The target is an FHA domain-containing protein from Sessilibacter corallicola.

Target sequence: MTVPSVKENLSQWSLVANDSWIKGQRFQLAKGAQTIGRSTDATLTFPSKHLSRLHAEITVSEDFLFVTDLKSANGTFVNGKLINSAKIKPGDHIRFDQFSFVVEGPQNHA

Starting nanobody, numbered sequentially along the chain: QVQLVESGGGLVQAGGSLRLSCAASGSISNANQAGWYRQAPGKQRELVAAIYLGGNIIYADSVKGRFTLSRDNAKNTVYLQMNSLKPEDTAVYYCNVKKYGGYWGQGTQVTVSS

Co-folded model of the target and the binder:
């Protein structure tokens, strides 16, 4: 019986931090559902006071990224607009309270 | 399920060094996060250092320049090199890996005497 390789879980989606405290770092996203938050119970944890303990869920596939706010204290914003859920395009800006990222993802270019 | 086995803790004098190891039962190269937290008596557990998917590393301000996190993907092991240790570094150090769930080691005691 074979175990799936680590490469099967990787995606072409990344979050590029806008905040100076993490200096524009790129955080590659694995496929599947991940919880972003301040709590150690989140599956993607950042030590930012702007994040609720469990702030949002990010669902990643080959072709899409979907973000859902988990009733966060200060909200989740896509391109400046408060959302409950949103489908994300490459280049979109996601902000969890004041903790923000630019999304990079798959591109089909000529 | 990922099992984590920590080692390398102990008693050391201030100014000394220790190297903590955390051996994982499975691959950690695809984990969303892997690293170390610590908890001193009467305090909440705090981040010491974490490596994220893609290789970024974040350190707590209190340890920057003194501690170095590294990862050996071939051995599924995360290391914390702790130099210039201070009594305030005394704590139980916990390995943590986040891979669709949070996995924790049993903790290893680090005691820094003055």
């Amino acid at each position: 019986m074979t175990v799936p390789s680590v490469k099967e879980n990787l995606s072409q989606w990344s979050l590029v931090a806008n905040d100076s405290w993490i200096k524009g770092q790129r955080f590659q996203l694995a496929k599947g559902a991940q919880t972003i938050g301040r709590s150690t119970d989140a599956t993607l944890t950042f030590p930012s006071k702007h994040l609720s303990r469990l702030h949002a869920e990010i669902t990643v596939s080959e072709d899409f990224l979907f973000v859902t706010d988990l009733k966060s204290a200060n909200g989740t914003f896509v391109n400046g607009k408060l959302i409950n859920s949103a489908k994300i395009k490459p280049g979109d800006h996601i902000r969890f309270d004041q903790f923000s990222f630019v999304v990079e993802g798959p591109q089909n270019h000529a | 399920q990922v099992q984590l086995v920590e080692s390398g803790g102990g008693l050391v004098q201030a100014g000394g060094s220790l190297r903590l190891s955390c051996a994982a039962s499975g691959s950690i190269s695809n984990a969303n996060q892997a690293g170390w937290y610590r908890q001193a008596p009467g305090k909440q557990r705090e981040l010491v250092a974490a490596i994220y998917l893609g290789g970024n590393i974040i350190y707590a301000d209190s340890v920057k320049g003194r501690f170095t996190l590294s990862r050996d993907n071939a051995k599924n092991t995360v290391y914390l090199q702790m130099n210039s240790l201070k009594p305030e570094d005394t704590a139980v150090y916990y390995c943590n890996v986040k891979k669709y769930g949070g996995y924790w080691g049993q903790g290893t005691q680090v005691t820094v005497s003055s």

All structures and binding effects here come from computation rather than measurement.

## Position 54

Problem: What does asparagine in place of Gly54 do in the binder's CDR2?

Solution: It is expected to make little difference. Glycine only grazes target Gln28, whereas asparagine rests against it and hydrogen-bonds to the backbone of target Arg26 and Gln28. Despite these contacts, the starting design remains the current lead.

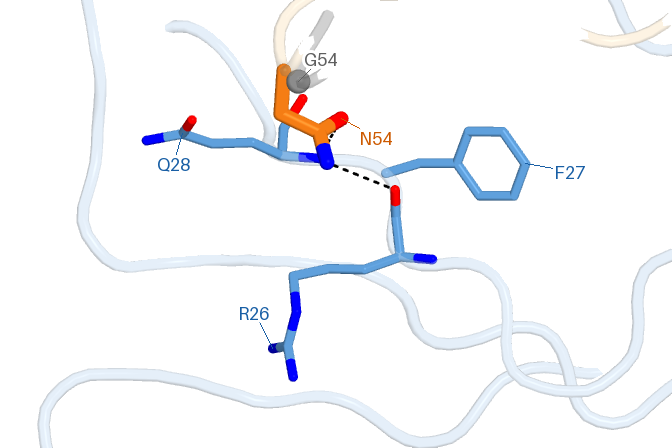
Asparagine (orange) in place of Gly54 (gray), with target Arg26, Phe27 and Gln28 (blue). Here and below, any dashes link polar atoms that lie close in one sampled model; only those that persist from model to model count as bonds in the text.

## Positions 33 and 56

Problem: How does the binder fare with lysine in place of Gln33 in CDR1 and threonine in place of Asn56 in CDR2?

Solution: The pair is expected to hurt. Lysine bonds to target Thr45 and the backbone of Thr40 and Ala42, but loses glutamine's bond to the Thr45 backbone. Threonine gives up a hydrogen bond to target Gln25, and contacts with target Phe46 and Ile22 disappear elsewhere. Neither mutation can be blamed alone.

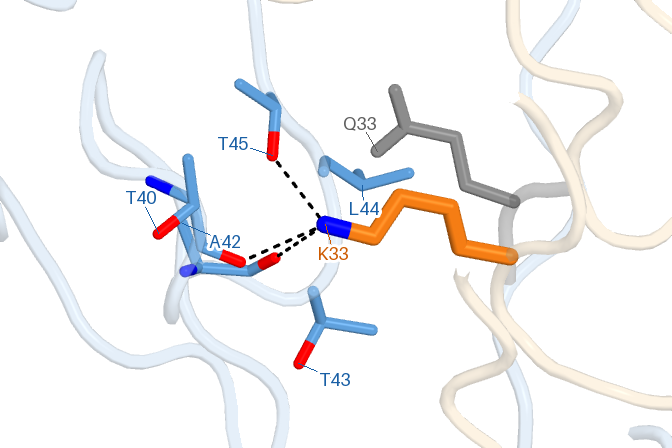
Lysine in place of Gln33, with target Thr40, Ala42 and Thr45.

## Position 52

Problem: What follows from leucine in place of Tyr52 in CDR2?

Solution: This is expected to hurt badly. Tyrosine lies against target Phe27, Leu44 and Phe46 and bonds to the Thr45 backbone, while the variant cannot be placed reliably on the target. Leucine may be too small to cover this hydrophobic patch.

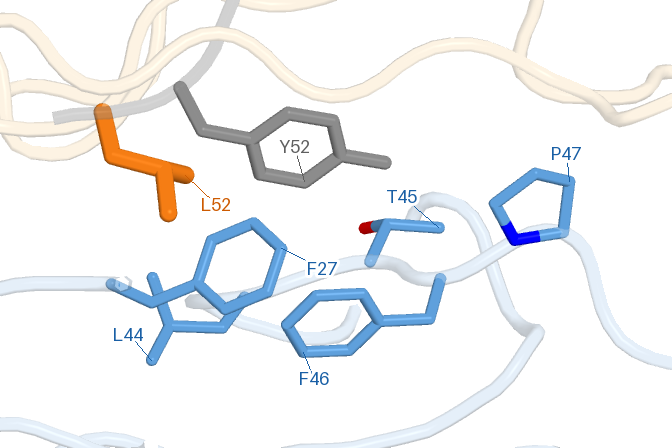
Leucine in place of Tyr52, with target Phe27, Leu44, Thr45 and Phe46.

## Positions 32 and 52

Problem: What about proline in place of Asn32 in CDR1, together with phenylalanine in place of Tyr52?

Solution: Together they are expected to help, and the variant becomes the current lead. Proline leans on target Thr43, replacing asparagine's bond to that backbone and its contact with Gln34. Phenylalanine keeps the hydrophobic contacts without tyrosine's hydrogen bond. Binder Tyr37 and Lys98 gain bonds to target Thr45, and binder Asn30 to target Asn9. The credit cannot be divided between the mutations.

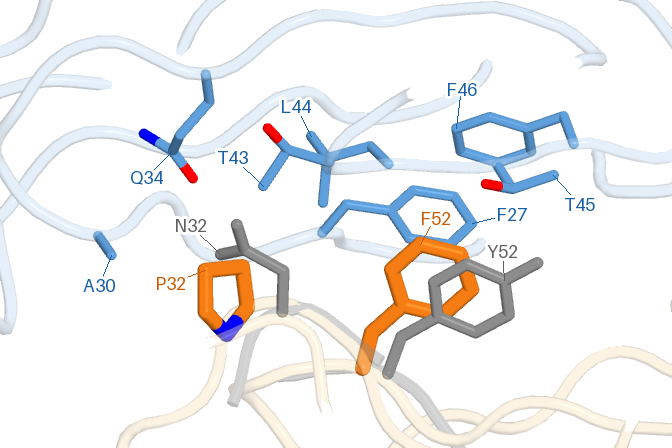
Proline in place of Asn32 and phenylalanine in place of Tyr52, with target Phe27, Thr43, Leu44 and Phe46.

## Position 58

Problem: What happens with lysine in place of Ile58 in CDR2?

Solution: Lysine is expected to hurt severely. Isoleucine sits against target Trp21, Phe27 and Phe46, and the variant has no convincing bound arrangement. These aromatic residues probably cannot compensate a charge for the water it loses.

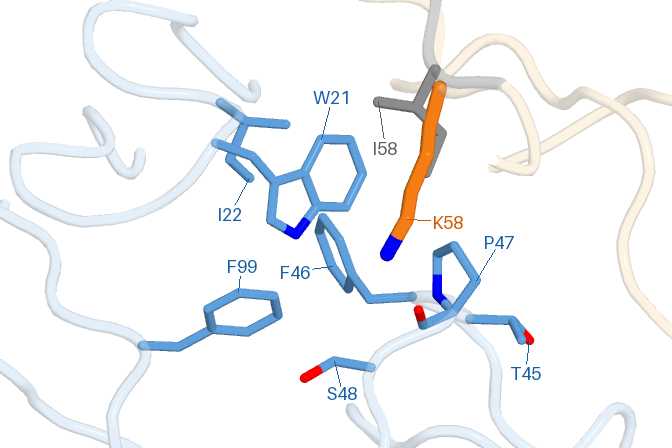
Lysine in place of Ile58, laid onto the earlier design's pose, with target Trp21, Ile22 and Phe46.

## Position 30

Problem: How does tryptophan in place of Asn30 in CDR1 compare?

Solution: No real change is expected. Hydrogen bonds to target Asn9 give way to packing against target Lys7 and Leu10, perhaps an even trade. The current lead keeps asparagine.

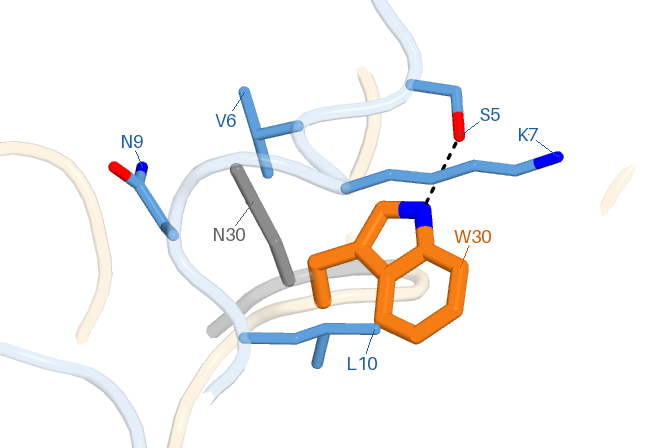
Tryptophan in place of Asn30, with target Lys7, Asn9 and Leu10.

## Position 52 again

Problem: What does alanine in place of the binder's Phe52 do?

Solution: It is expected to hurt greatly, leaving no dependable model of the complex. A methyl group presumably cannot fill the ring's space against target Phe27, Leu44 and Phe46.

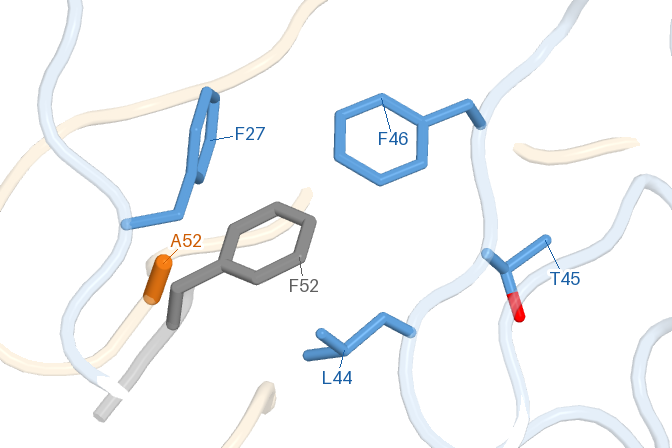
Alanine in place of Phe52, with target Phe27, Leu44 and Phe46.

## Position 102

Problem: In CDR3, what comes of lysine in place of Gly102?

Solution: The expected effect is neutral, so glycine stays. Glycine has no stable partner, while lysine touches target Asp41 and bonds to its backbone. Restraining a flexible side chain may offset that gain.

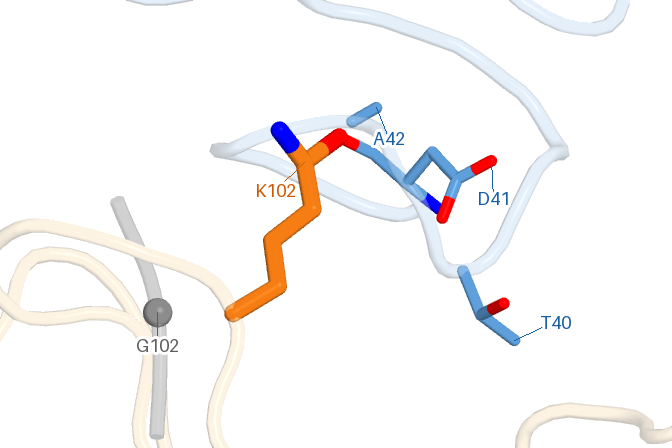
Lysine in place of Gly102, with target Thr40, Asp41 and Ala42.

## Position 29

Problem: And methionine in place of Ser29 in CDR1?

Solution: It is expected neither to help nor to hurt. Neither residue holds a lasting contact with the target, and serine stays.

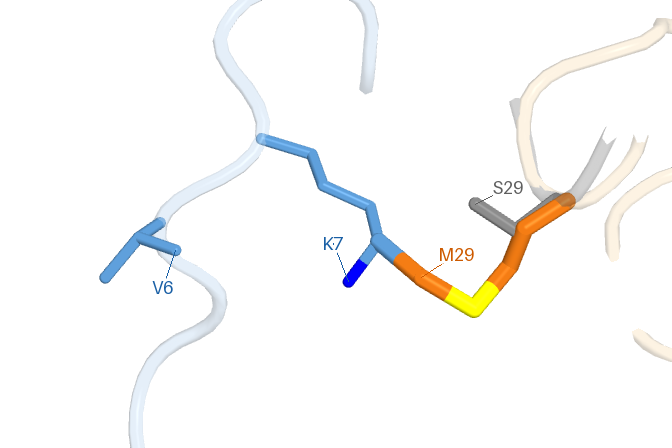
Methionine in place of Ser29, with target Val6 and Lys7.

## Position 32

Problem: Suppose the binder has isoleucine in place of Pro32. What then?

Solution: The mutation is expected to hurt. Proline touches only target Thr43, and isoleucine adds Ala30, Gln34 and Leu44, but binder Asn30 loses its backbone bond to target Asn9. Proline's rigidity may shape CDR1 in a way that outweighs extra packing.

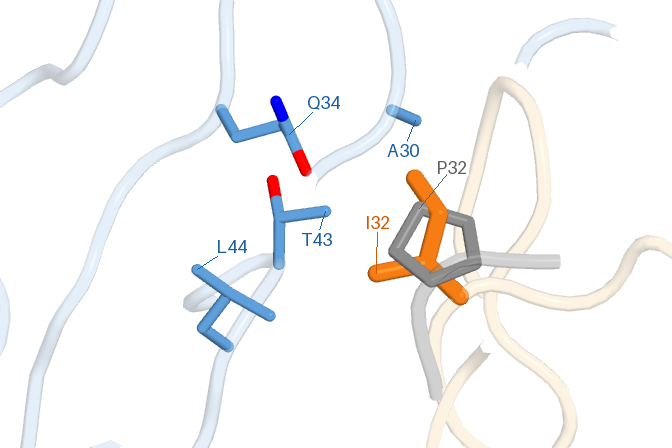
Isoleucine in place of Pro32, with target Ala30, Gln34, Thr43 and Leu44.

## Position 56

Problem: What is the effect of serine in place of Asn56 in CDR2?

Solution: Serine is expected to help and joins the current lead. It stays against target Phe27 and exchanges a hydrogen bond to Gln25 for one to the Arg26 backbone. A short hydroxyl side chain may suit this target strand. Threonine makes the same bond, but its accompanying mutation prevents a clean comparison.

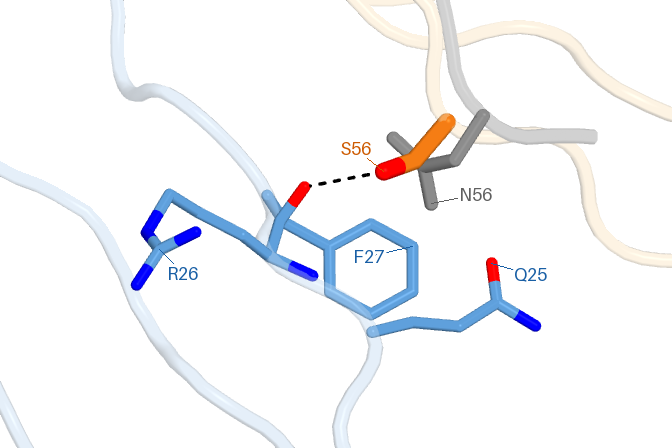
Serine in place of Asn56, with target Gln25, Arg26 and Phe27.

## Position 53

Problem: How does tyrosine in place of Leu53 in CDR2 fare?

Solution: The expectation is that it hurts. Leucine nestles against target Leu10, Gln28 and Ala30. Tyrosine loses Leu10, although binder Gln33 picks up target Leu44. A flat ring may fit here less well than a branched chain.

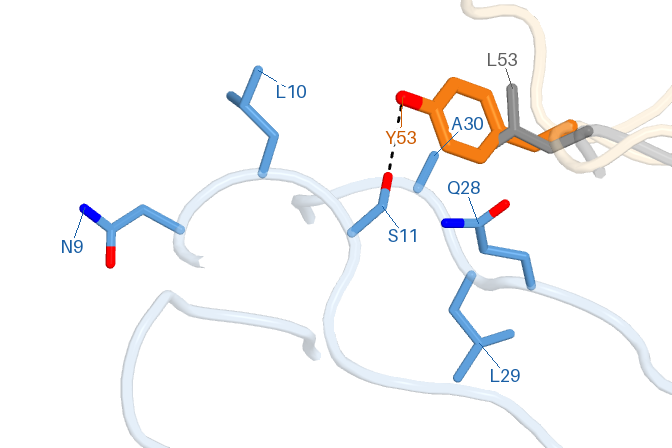
Tyrosine in place of Leu53, with target Leu10, Gln28 and Ala30.

## Position 30 again

Problem: What about serine in place of the binder's Asn30?

Solution: Predicted binding is about the same, and asparagine stays. Both make the backbone hydrogen bond to target Asn9, which apparently does not need asparagine's amide, and serine also rests against that residue.

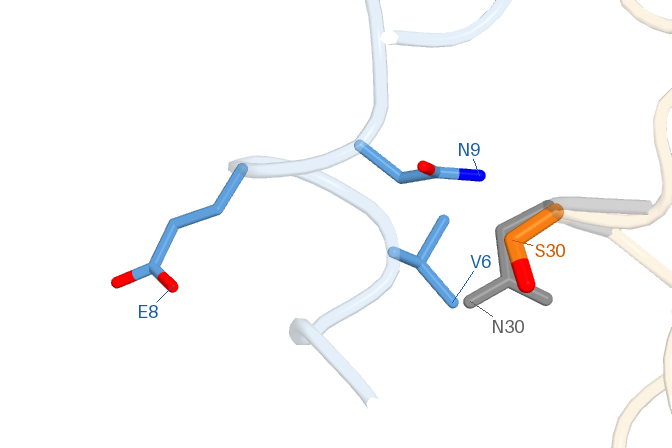
Serine in place of Asn30, with target Val6, Glu8 and Asn9.

## Position 52 revisited

Problem: In the current lead, what does leucine in place of Phe52 do?

Solution: It is expected to hurt sharply. Phenylalanine covers target Phe27, Leu44 and Phe46, whereas leucine again yields no trustworthy placement. Hydrophobicity alone seems insufficient without the breadth of a ring.

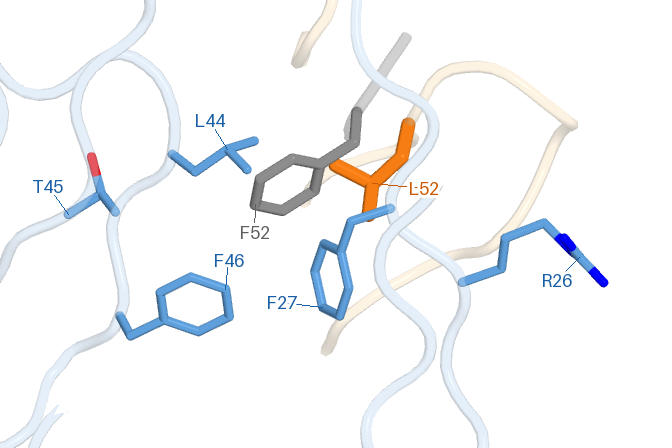
Leucine in place of Phe52, with target Phe27, Leu44 and Phe46.

## Position 53 again

Problem: What happens with arginine in place of the binder's Leu53?

Solution: Arginine is expected to hurt a great deal. It keeps target Leu10 and reaches Glu8, but abandons Gln28 and Ala30. Binder Asn30 loses its bond to target Asn9, though binder Lys64 now touches target Trp21. A long, charged chain probably fits leucine's niche poorly.

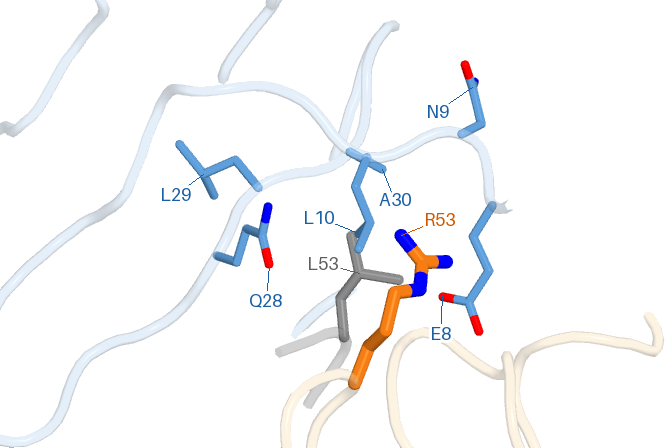
Arginine in place of Leu53, with target Glu8, Leu10, Gln28 and Ala30.

## Position 54 again

Problem: What does asparagine in place of Gly54 do in the current lead?

Solution: This time it is expected to help, and it is kept. As before, glycine's faint touch becomes packing against target Gln28 and bonds to the Arg26 and Gln28 backbone. Binder Gln33 also gains target Leu44, and binder Leu53 gains target Leu29. Asparagine's own contacts do not explain the different outcome; the mutations kept in between may position it better.

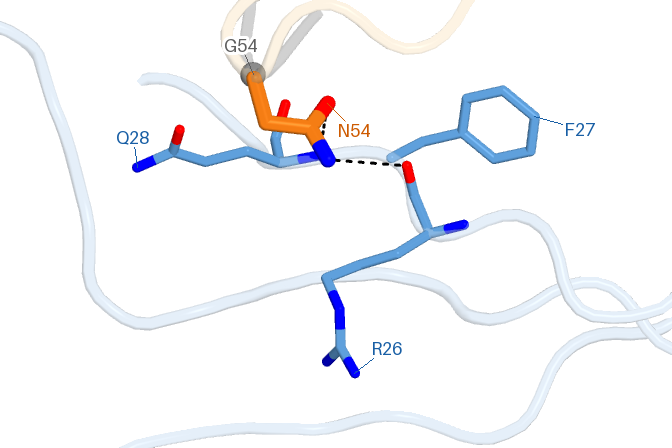
Asparagine in place of Gly54, with target Arg26, Phe27 and Gln28.

## Position 100

Problem: What comes of arginine in place of Tyr100 in CDR3?

Solution: Little change is expected, and tyrosine stays. Neither residue engages the target consistently. Binder Lys64 loses a bond to the backbone of target Trp21, without evident cost.

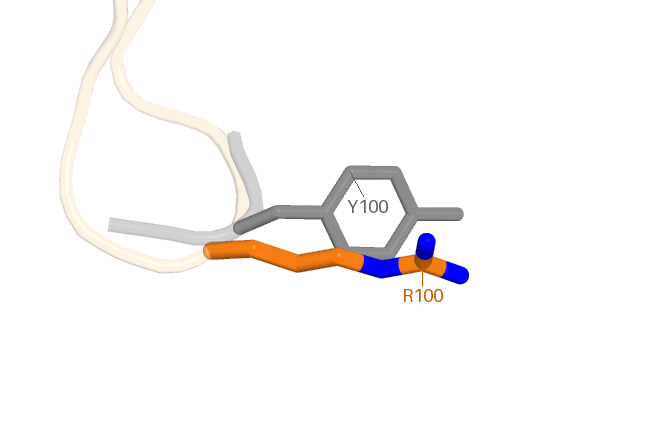
Arginine in place of Tyr100, with no target residue near enough to draw.

## What the predictions favor

The best design carries Pro32, Phe52, Asn54 and Ser56, and is predicted to bind far better than the start.

Final sequence: QVQLVESGGGLVQAGGSLRLSCAASGSISNAPQAGWYRQAPGKQRELVAAIFLNGSIIYADSVKGRFTLSRDNAKNTVYLQMNSLKPEDTAVYYCNVKKYGGYWGQGTQVTVSS

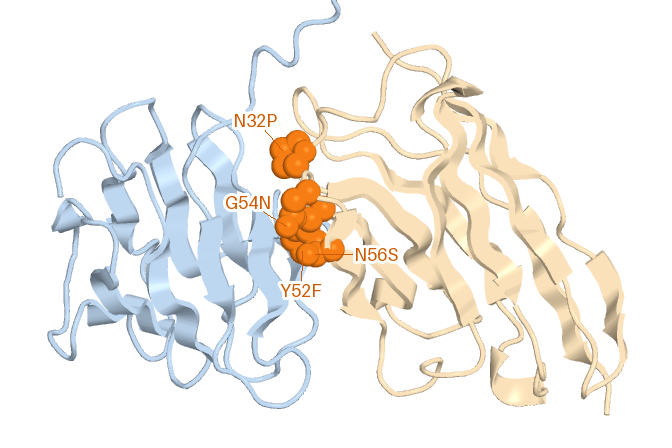
The final complex, with the target pale blue, the binder pale orange and the mutated side chains as orange spheres.

The predictions favor a hydrophobic core in CDR2: an aromatic ring at 52 against target Phe27, Leu44 and Phe46, leucine at 53 against target Leu10 and Gln28 through Ala30, and isoleucine at 58 beside target Phe27 and Phe46. Alongside, they favor short polar side chains that bond to the backbone of a target strand: serine at 56 and, with the other retained mutations present, asparagine at 54. In CDR1, proline is preferred to isoleucine at 32. Binder Gln33, Tyr37 and Lys98 add modelled hydrogen bonds around target Thr45, though none is tested alone.

The mutations tried at binder positions 29, 30, 100 and 102 make little predicted difference. The predictions argue against tyrosine at 53, and most strongly against removing the ring at 52 or placing a long, positively charged side chain at 53 or 58.